Mutating a minibinder against a DUF2019 domain protein

The surface covered by this 64-residue minibinder was a mostly helical patch on a DUF2019 domain-containing protein from Xanthobacter tagetidis. A methionine lay near its middle, with charged side chains nearby and loops at the edges.

Target sequence: MKSRIPPNSSVEELVELFVAIALDQEEANIDFDSRRFNKLYGQMDEARKRLKAMPGDKRSALVPLLQHPNLEVRLRAAKSTLAVAPEAARATLEALRKITHTPQASDAGMCLRALDQGICKPT

Starting binder: RVEEIKEKAKKLAEKNPDATKFELYMLLSNLLVAFIYKHGPFSGEEVEEVRDYMFELIDKVKDN

The predicted pose of the binder on its target:
């Protein structure tokens, strides 16, 4: 098994990995490296699934990342906490949408429209 | 520039006729983000026009 995420990772370790993966995704976008971006997307999905499967749904541990200084981390955390902290996550997406001239703002705007139309249904 | 991304969005939807609304949303969102990294950001009015068009394409999908 060649997972970046060890099978017995703690909540804290998964949160640290989530941040690292998000920063790497931003670098992959800047470098136009779609193959690397897609691999990192899968790693982030694995981290989210492990947190979700823990008792009490430990995606709640990602909520402090809504205040992270990096916009990509905030964006990924907001998308990953919509089910567990819908009001805070949506407020973060709305704030990101207002930061003009960033790719994160455009991504947030697309996400908000998809949520409003029922296309995106976080569970 | 707005017309270029609209044409790319139209072609992407045509290439994926079996995509669900969610799948097309993901494809179009990725296109928009990649376009911005490559060509620079849109104005607020421009991005609203592009987003409106992309969701018109999504709305035509029959998966509801």
């Amino acid at each position: 098994m060649k997972s970046r995420i060890p099978p017995n990772s703690s909540v804290e370790e998964l949160v640290e990995l989530f941040v690292a993966i998000a920063l790497d995704q931003e670098e992959a976008n800047i470098d136009f490296d779609s193959r690397r971006f897609n691999k990192l997307y899968g790693q982030m999905d694995e981290a989210r699934k492990r947190l979700k499967a823990m008792p009490g749904d430990k995606r709640s541990a990602l909520v402090p990342l809504l205040q992270h200084p990096n916009l990509e981390v905030r964006l990924r955390a907001a998308k990953s906490t919509l089910a567990v902290a819908p009001e805070a996550a949506r407020a973060t997406l709305e704030a990101l949408r207002k930061i003009t001239h960033t790719p994160q703002a455009s991504d947030a705007g697309m996400c908000l429209r998809a949520l409003d139309q029922g296309i995106c249904k976080p569970t | 520039r707005v017309e270029e991304i609209k044409e790319k969005a139209k072609k992407l939807a045509e290439k994926n006729p079996d995509a669900t609304k969610f799948e097309l949303y993901m494809l179009l969102s990725n296109l928009l983000v990649a376009f911005i990294y490559k060509h620079g950001p849109f104005s607020g009015e421009e991005v609203e026009e592009v987003r409106d068009y992309m969701f018109e394409l999504i709305d035509k999908v029959k998966d509801n």

The binder's second helix ran from target I119 and C120, across M110, to P103 and F32. Its third helix lay against target M110, R113 and I119. All structures and binding effects described here were computed, and none is an experimental observation. A script chose the mutations, and each variant was compared with its parent, the best design up to that point. Residues belong to the binder unless marked as the target's.

1. The combination Y25F, S29F, V47S and D52W came out far behind in the prediction. In the parent, Y25 and S29 lay against target M110, and D52 formed a salt bridge with target R113. The variant could not be placed reliably on the target. Crowding at position 29 or removal of the acid may have hurt, but neither was tested alone.

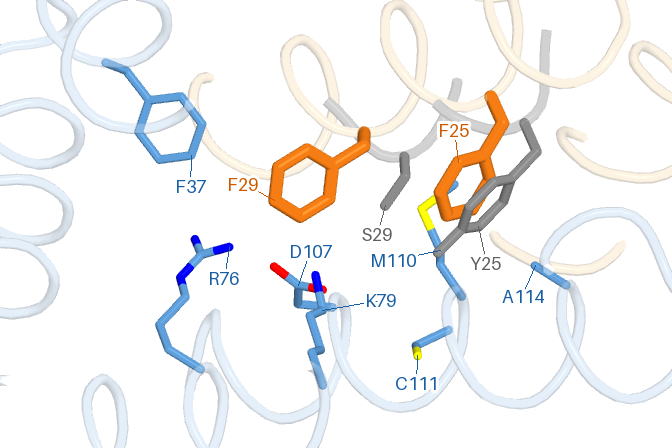
Y25F and S29F near target D107, M110 and C111, with old side chains in gray, new ones in orange and target residues in blue. Only one of the repeated predictions is pictured each time, with dashes for its possible hydrogen bonds; the text counts only contacts that most of the models share.

2. F22Y, I36F, P41L and F55L together sharply reduced predicted binding. All four original residues had touched the target: F22 at target I119 and C120, I36 at target P103, P41 at target H101, and F55 around target M110 and A114. With no dependable model of the new complex, the loss could not be traced to any one mutation.

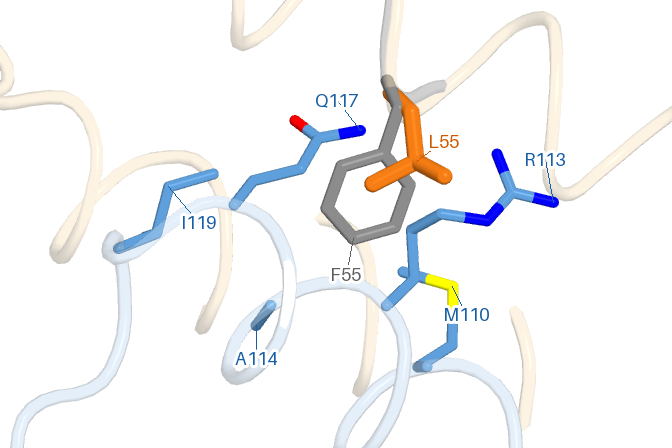
F55L, with the variant overlaid on the parent's pose, beside target M110, A114 and I119.

3. With F22Y, N30K, A34D and R51Y, the variant outperformed its parent in silico and replaced it. R51 in the third helix had sat close to target R113, another positive charge. Tyrosine kept the packing there and added a hydrogen bond to the backbone of target S106. K30 made a new hydrogen bond to target N29 and reached target F37, while Y22 kept the old contacts and D34 only grazed the surface. Relief of charge repulsion was a plausible contributor, though the gain belonged to the set.

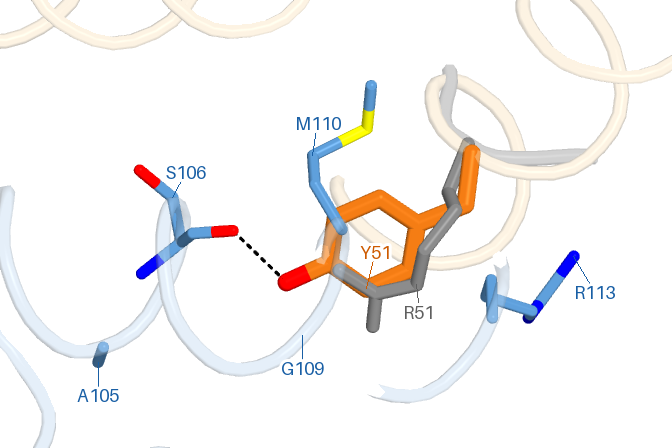
R51Y among target S106, G109, M110 and R113.

4. V33A, I36A, E48V and F55L underperformed by a wide margin in silico. The mutations shrank side chains that had covered target D107, P103 and the area around A114, and removed an acid paired with target R113. No bound arrangement was predicted with confidence, perhaps because so much was taken away at once.

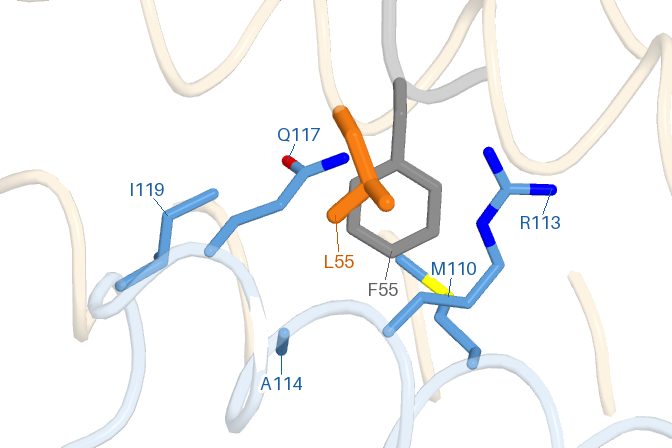
F55L facing target M110, R113, A114 and Q117.

5. F55W alone greatly reduced predicted binding. Tryptophan still met target M110, R113, A114 and Q117, but both it and nearby I58 lost contact with target I119. The larger double ring probably fitted this site poorly and kept the end of the third helix from settling against the target loop.

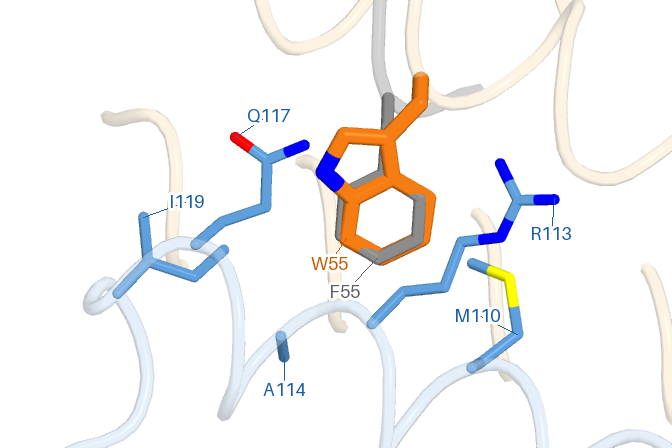
F55W with target M110, R113, Q117 and I119.

6. V47L improved predicted binding and was carried forward. Valine at this third-helix position had no consistent contact in the parent, whereas the longer leucine reached target T100. Y51 also exchanged its hydrogen bond to target S106 for packing against that residue. The extra reach may have helped, as may leucine's greater preference for helices.

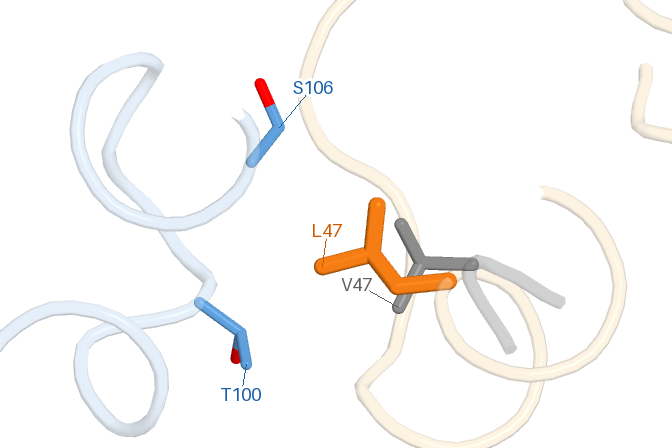
V47L beside target T100 and S106.

7. M26E left predicted binding essentially unchanged and was not kept. Methionine in the second helix had only brushed target Y41, while glutamate rested against it and formed a hydrogen bond. The cost of stripping water from a carboxylate may have cancelled the benefit of that bond.

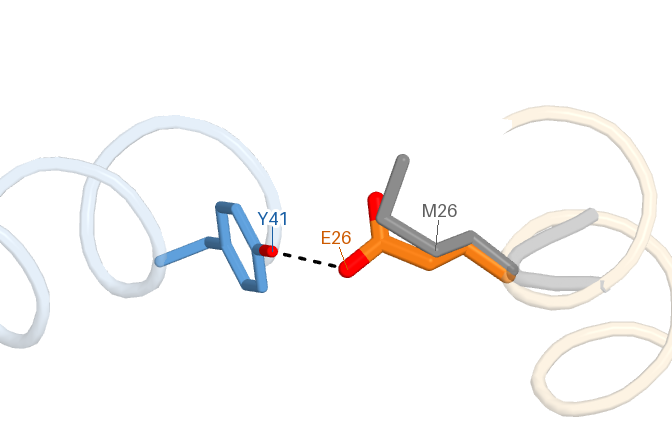
M26E next to target Y41.

8. The set L32E, V33I, Y51A and I58Y fell far behind in the prediction. Y51 had spanned target S106, G109, M110 and R113 and bonded to the backbone of target A105. Alanine retained only the contact with target R113. E32 put a charge against target M110 and lost touch with target S106, while I33 and Y58 kept their predecessors' partners. The missing ring and the poorly placed acid were both reasonable suspects.

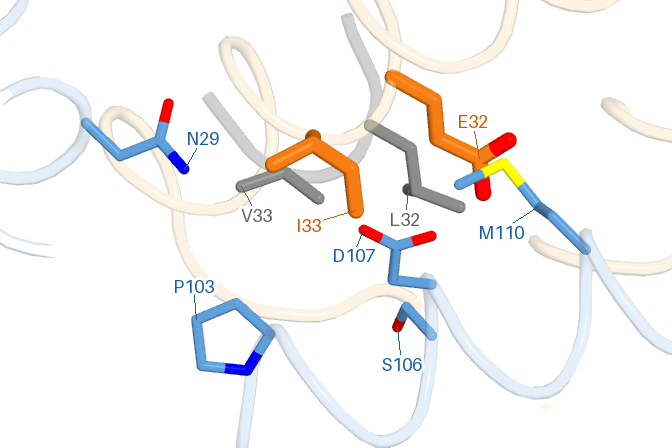
V33I and L32E near target S106, D107 and M110.

9. P41G, in the loop between the two binding helices, finished level with the parent in silico and was not adopted. Glycine gave up most of proline's contact with target H101, but neighbouring F42 gained a backbone-to-backbone hydrogen bond with that histidine. L47 also lost contact with target T100. A more flexible loop seemed to trade packing for a bond of similar value.

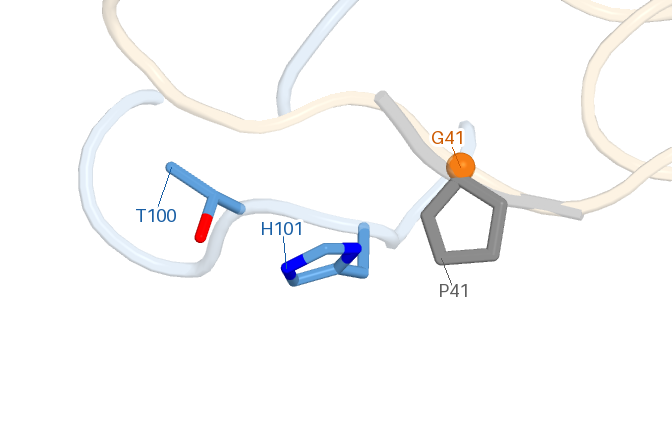
P41G alongside target T100 and H101.

10. Predicted binding was strongly reduced by L32D. Leucine, in the middle of the second helix, had covered target S106 and M110. Aspartate formed a hydrogen bond to the serine but no longer reached the methionine, and S29 lost contact with target M110 too. The bond from K30 to target N29 also disappeared. A short, charged group was probably a poor substitute for nonpolar cover here.

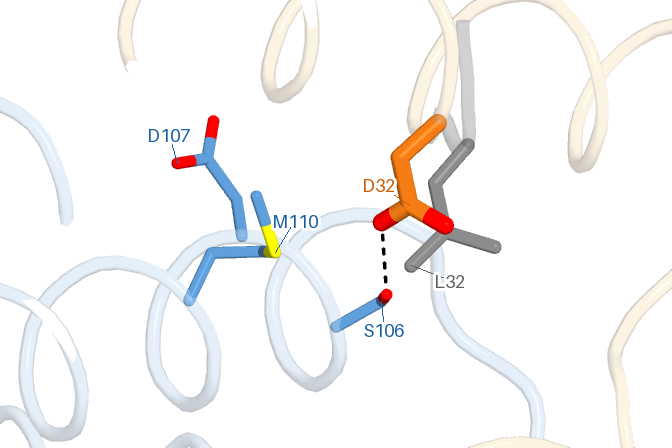
L32D with target S106, D107 and M110.

11. L32Q also came out far behind in the prediction. Glutamine retained both of leucine's partners and added a hydrogen bond to target S106, although S29 again lost target M110 and L47 lost target T100. Since a neutral amide fared poorly as well, charge alone could not explain the behaviour of position 32. The likelier problem was burying a polar group where leucine had been.

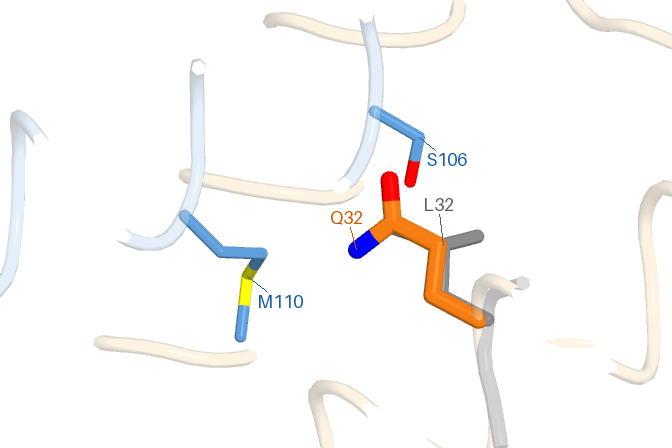
L32Q against target S106 and M110.

12. A variant carrying E4K, D34A, Y51R and M54F underperformed heavily in silico. Arginine at position 51 sat near the like charges of target R97 and R113 and lacked tyrosine's backbone hydrogen bond. A34 largely withdrew from target F32, F54 stayed on target M110, and position 4 remained off the interface. Repulsion at position 51 would agree with variant 3, although neither variant isolated it.

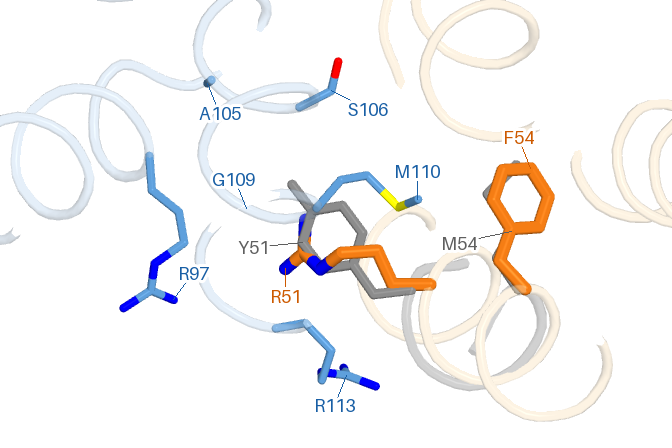
Y51R and M54F near target R97, M110 and R113.

13. R1M came out ahead in the prediction and became part of the parent. Neither arginine nor methionine at the binder's N-terminus made lasting contact with the target, so the contacts did not explain this gain.

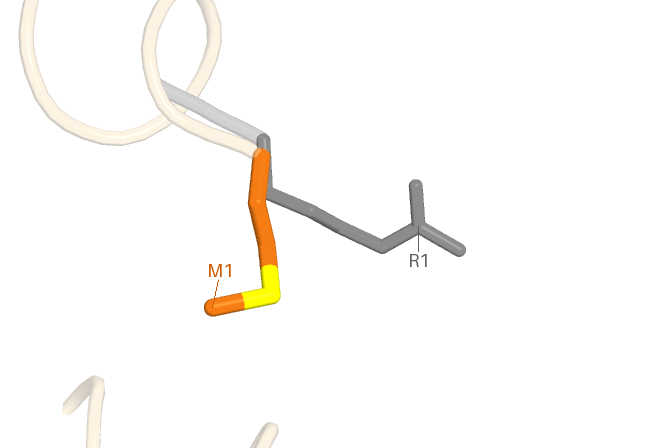
R1M, with no target residue close enough to be drawn.

14. S29E reduced predicted binding. Serine in the second helix had rested against target M110. Glutamate kept that contact and formed a salt bridge with target K79, but it also pressed against the negatively charged target D107. Meanwhile Y25 lost target C111, K30 lost its bond to target N29, and L47 lost target T100. Repulsion, added bulk or both apparently outweighed the salt bridge.

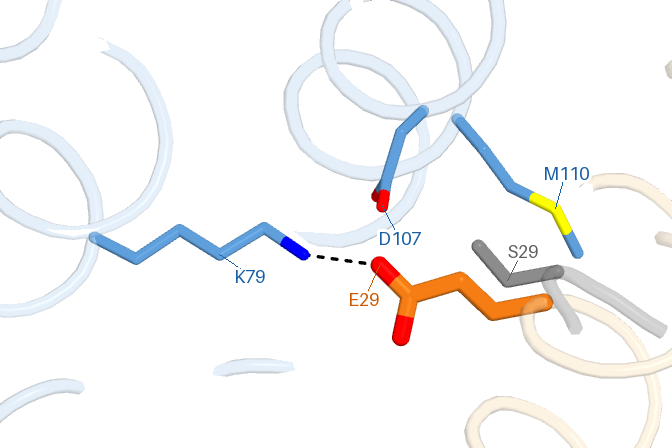
S29E among target K79, D107 and M110.

15. With F55Y, predicted binding stayed about the same, and the parent kept phenylalanine. Tyrosine preserved all of the ring's contacts and added hydrogen bonds to the backbone of target M110 and A114. In exchange, L32 lost target M110 and I58 lost target I119. Unlike tryptophan, tyrosine itself still reached target I119, which suggested that a single six-membered ring suited the site.

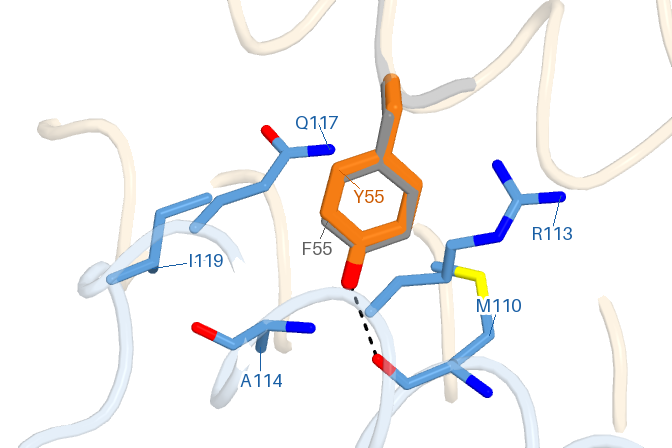
F55Y beside target M110, A114 and I119.

16. Y37D put the design far behind its parent in the prediction. Near the end of the second helix, tyrosine had bridged two parts of the target, touching N29, I30 and F32 on one side and P103 on the other. Aspartate made only glancing contact, and S29, L47 and Y51 each lost some packing. The ring probably anchored this end of the interface in a way that a short acid could not.

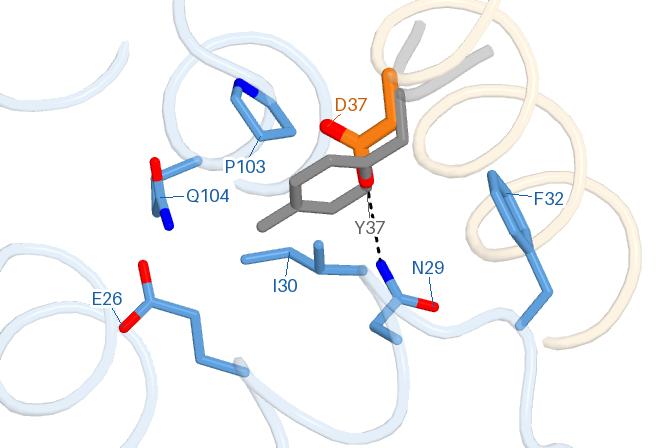
Y37D facing target N29, I30, F32 and P103.

17. Y22F, P41A, V50I and K60E made no appreciable difference in silico, so none was retained. F22 lay against target I119 and C120 just as tyrosine had, and A41 maintained the contact with target H101. Positions 50 and 60 stayed clear of the target. Unless the effects offset one another, the hydroxyl at position 22 and the proline ring at position 41 mattered little.

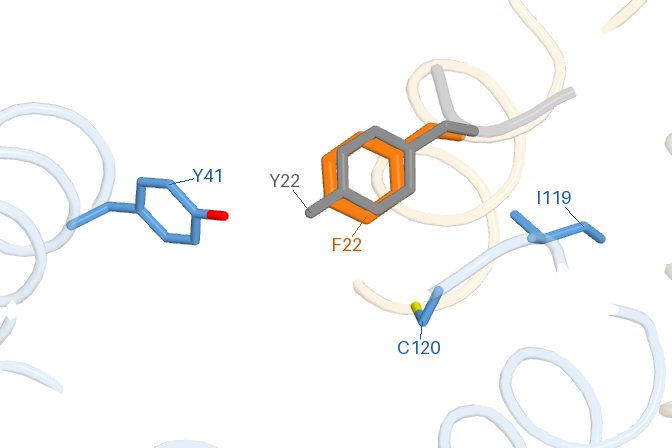
Y22F with target Y41, I119 and C120.

18. S29L underperformed the parent in silico. Leucine kept serine's contact with target M110 and added one with target D107, but Y25, K30 and L47 lost the same interactions as with S29E. Because an acid and a hydrocarbon caused similar disturbances, size was the more likely shared cause. A larger residue here may have nudged the binder out of position.

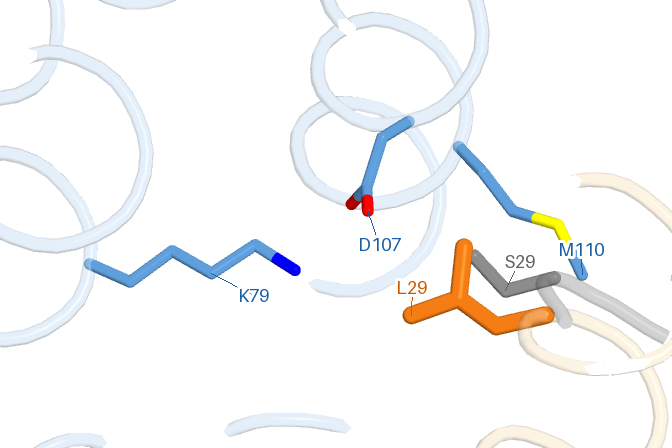
S29L near target K79, D107 and M110.

The best design overall was variant 13, which carried R1M, F22Y, N30K, A34D, V47L and R51Y. Its predicted binding was greatly improved over the starting binder, and its interface was modelled with confidence.

Final binder: MVEEIKEKAKKLAEKNPDATKYELYMLLSKLLVDFIYKHGPFSGEELEEVYDYMFELIDKVKDN

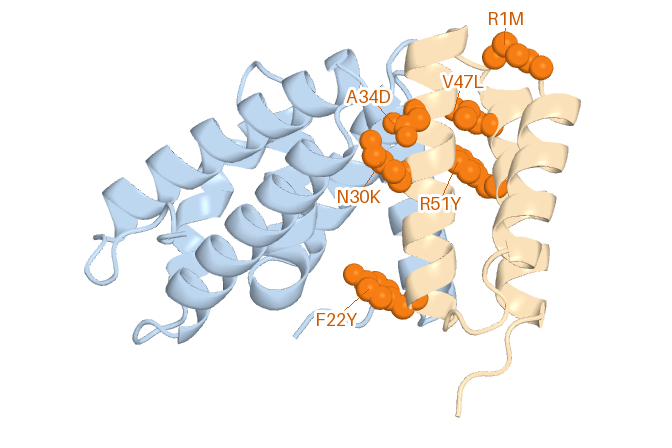
The final complex, with the target in pale blue, the binder in pale orange and side chains that differ from the start as orange spheres.

For this target, the predictions favored nonpolar and aromatic cover around target M110, supplied by Y25, L32, Y51, M54 and F55. Single mutations gave the clearest support for leucine over polar residues at position 32, phenylalanine or tyrosine at 55, and a small side chain such as serine at 29. Toward one end of the site, they supported tyrosine over aspartate at 37 and leucine over valine at 47.

Around the target's arginines, the favored design placed E48 against both R97 and R113 of the target, D52 against target R113, and a neutral tyrosine at position 51. It also used K30 to reach target N29 and F37. The evidence for these choices came only from combined mutations. Positions 22, 26 and 41 appeared tolerant of the replacements seen in the neutral variants.

The predictions argued against a polar group at 32, added bulk at 29, tryptophan at 55, a short acid at 37 and, less directly, a positive charge at 51. A new hydrogen bond or salt bridge was not enough to improve predicted binding when it came at the expense of existing packing.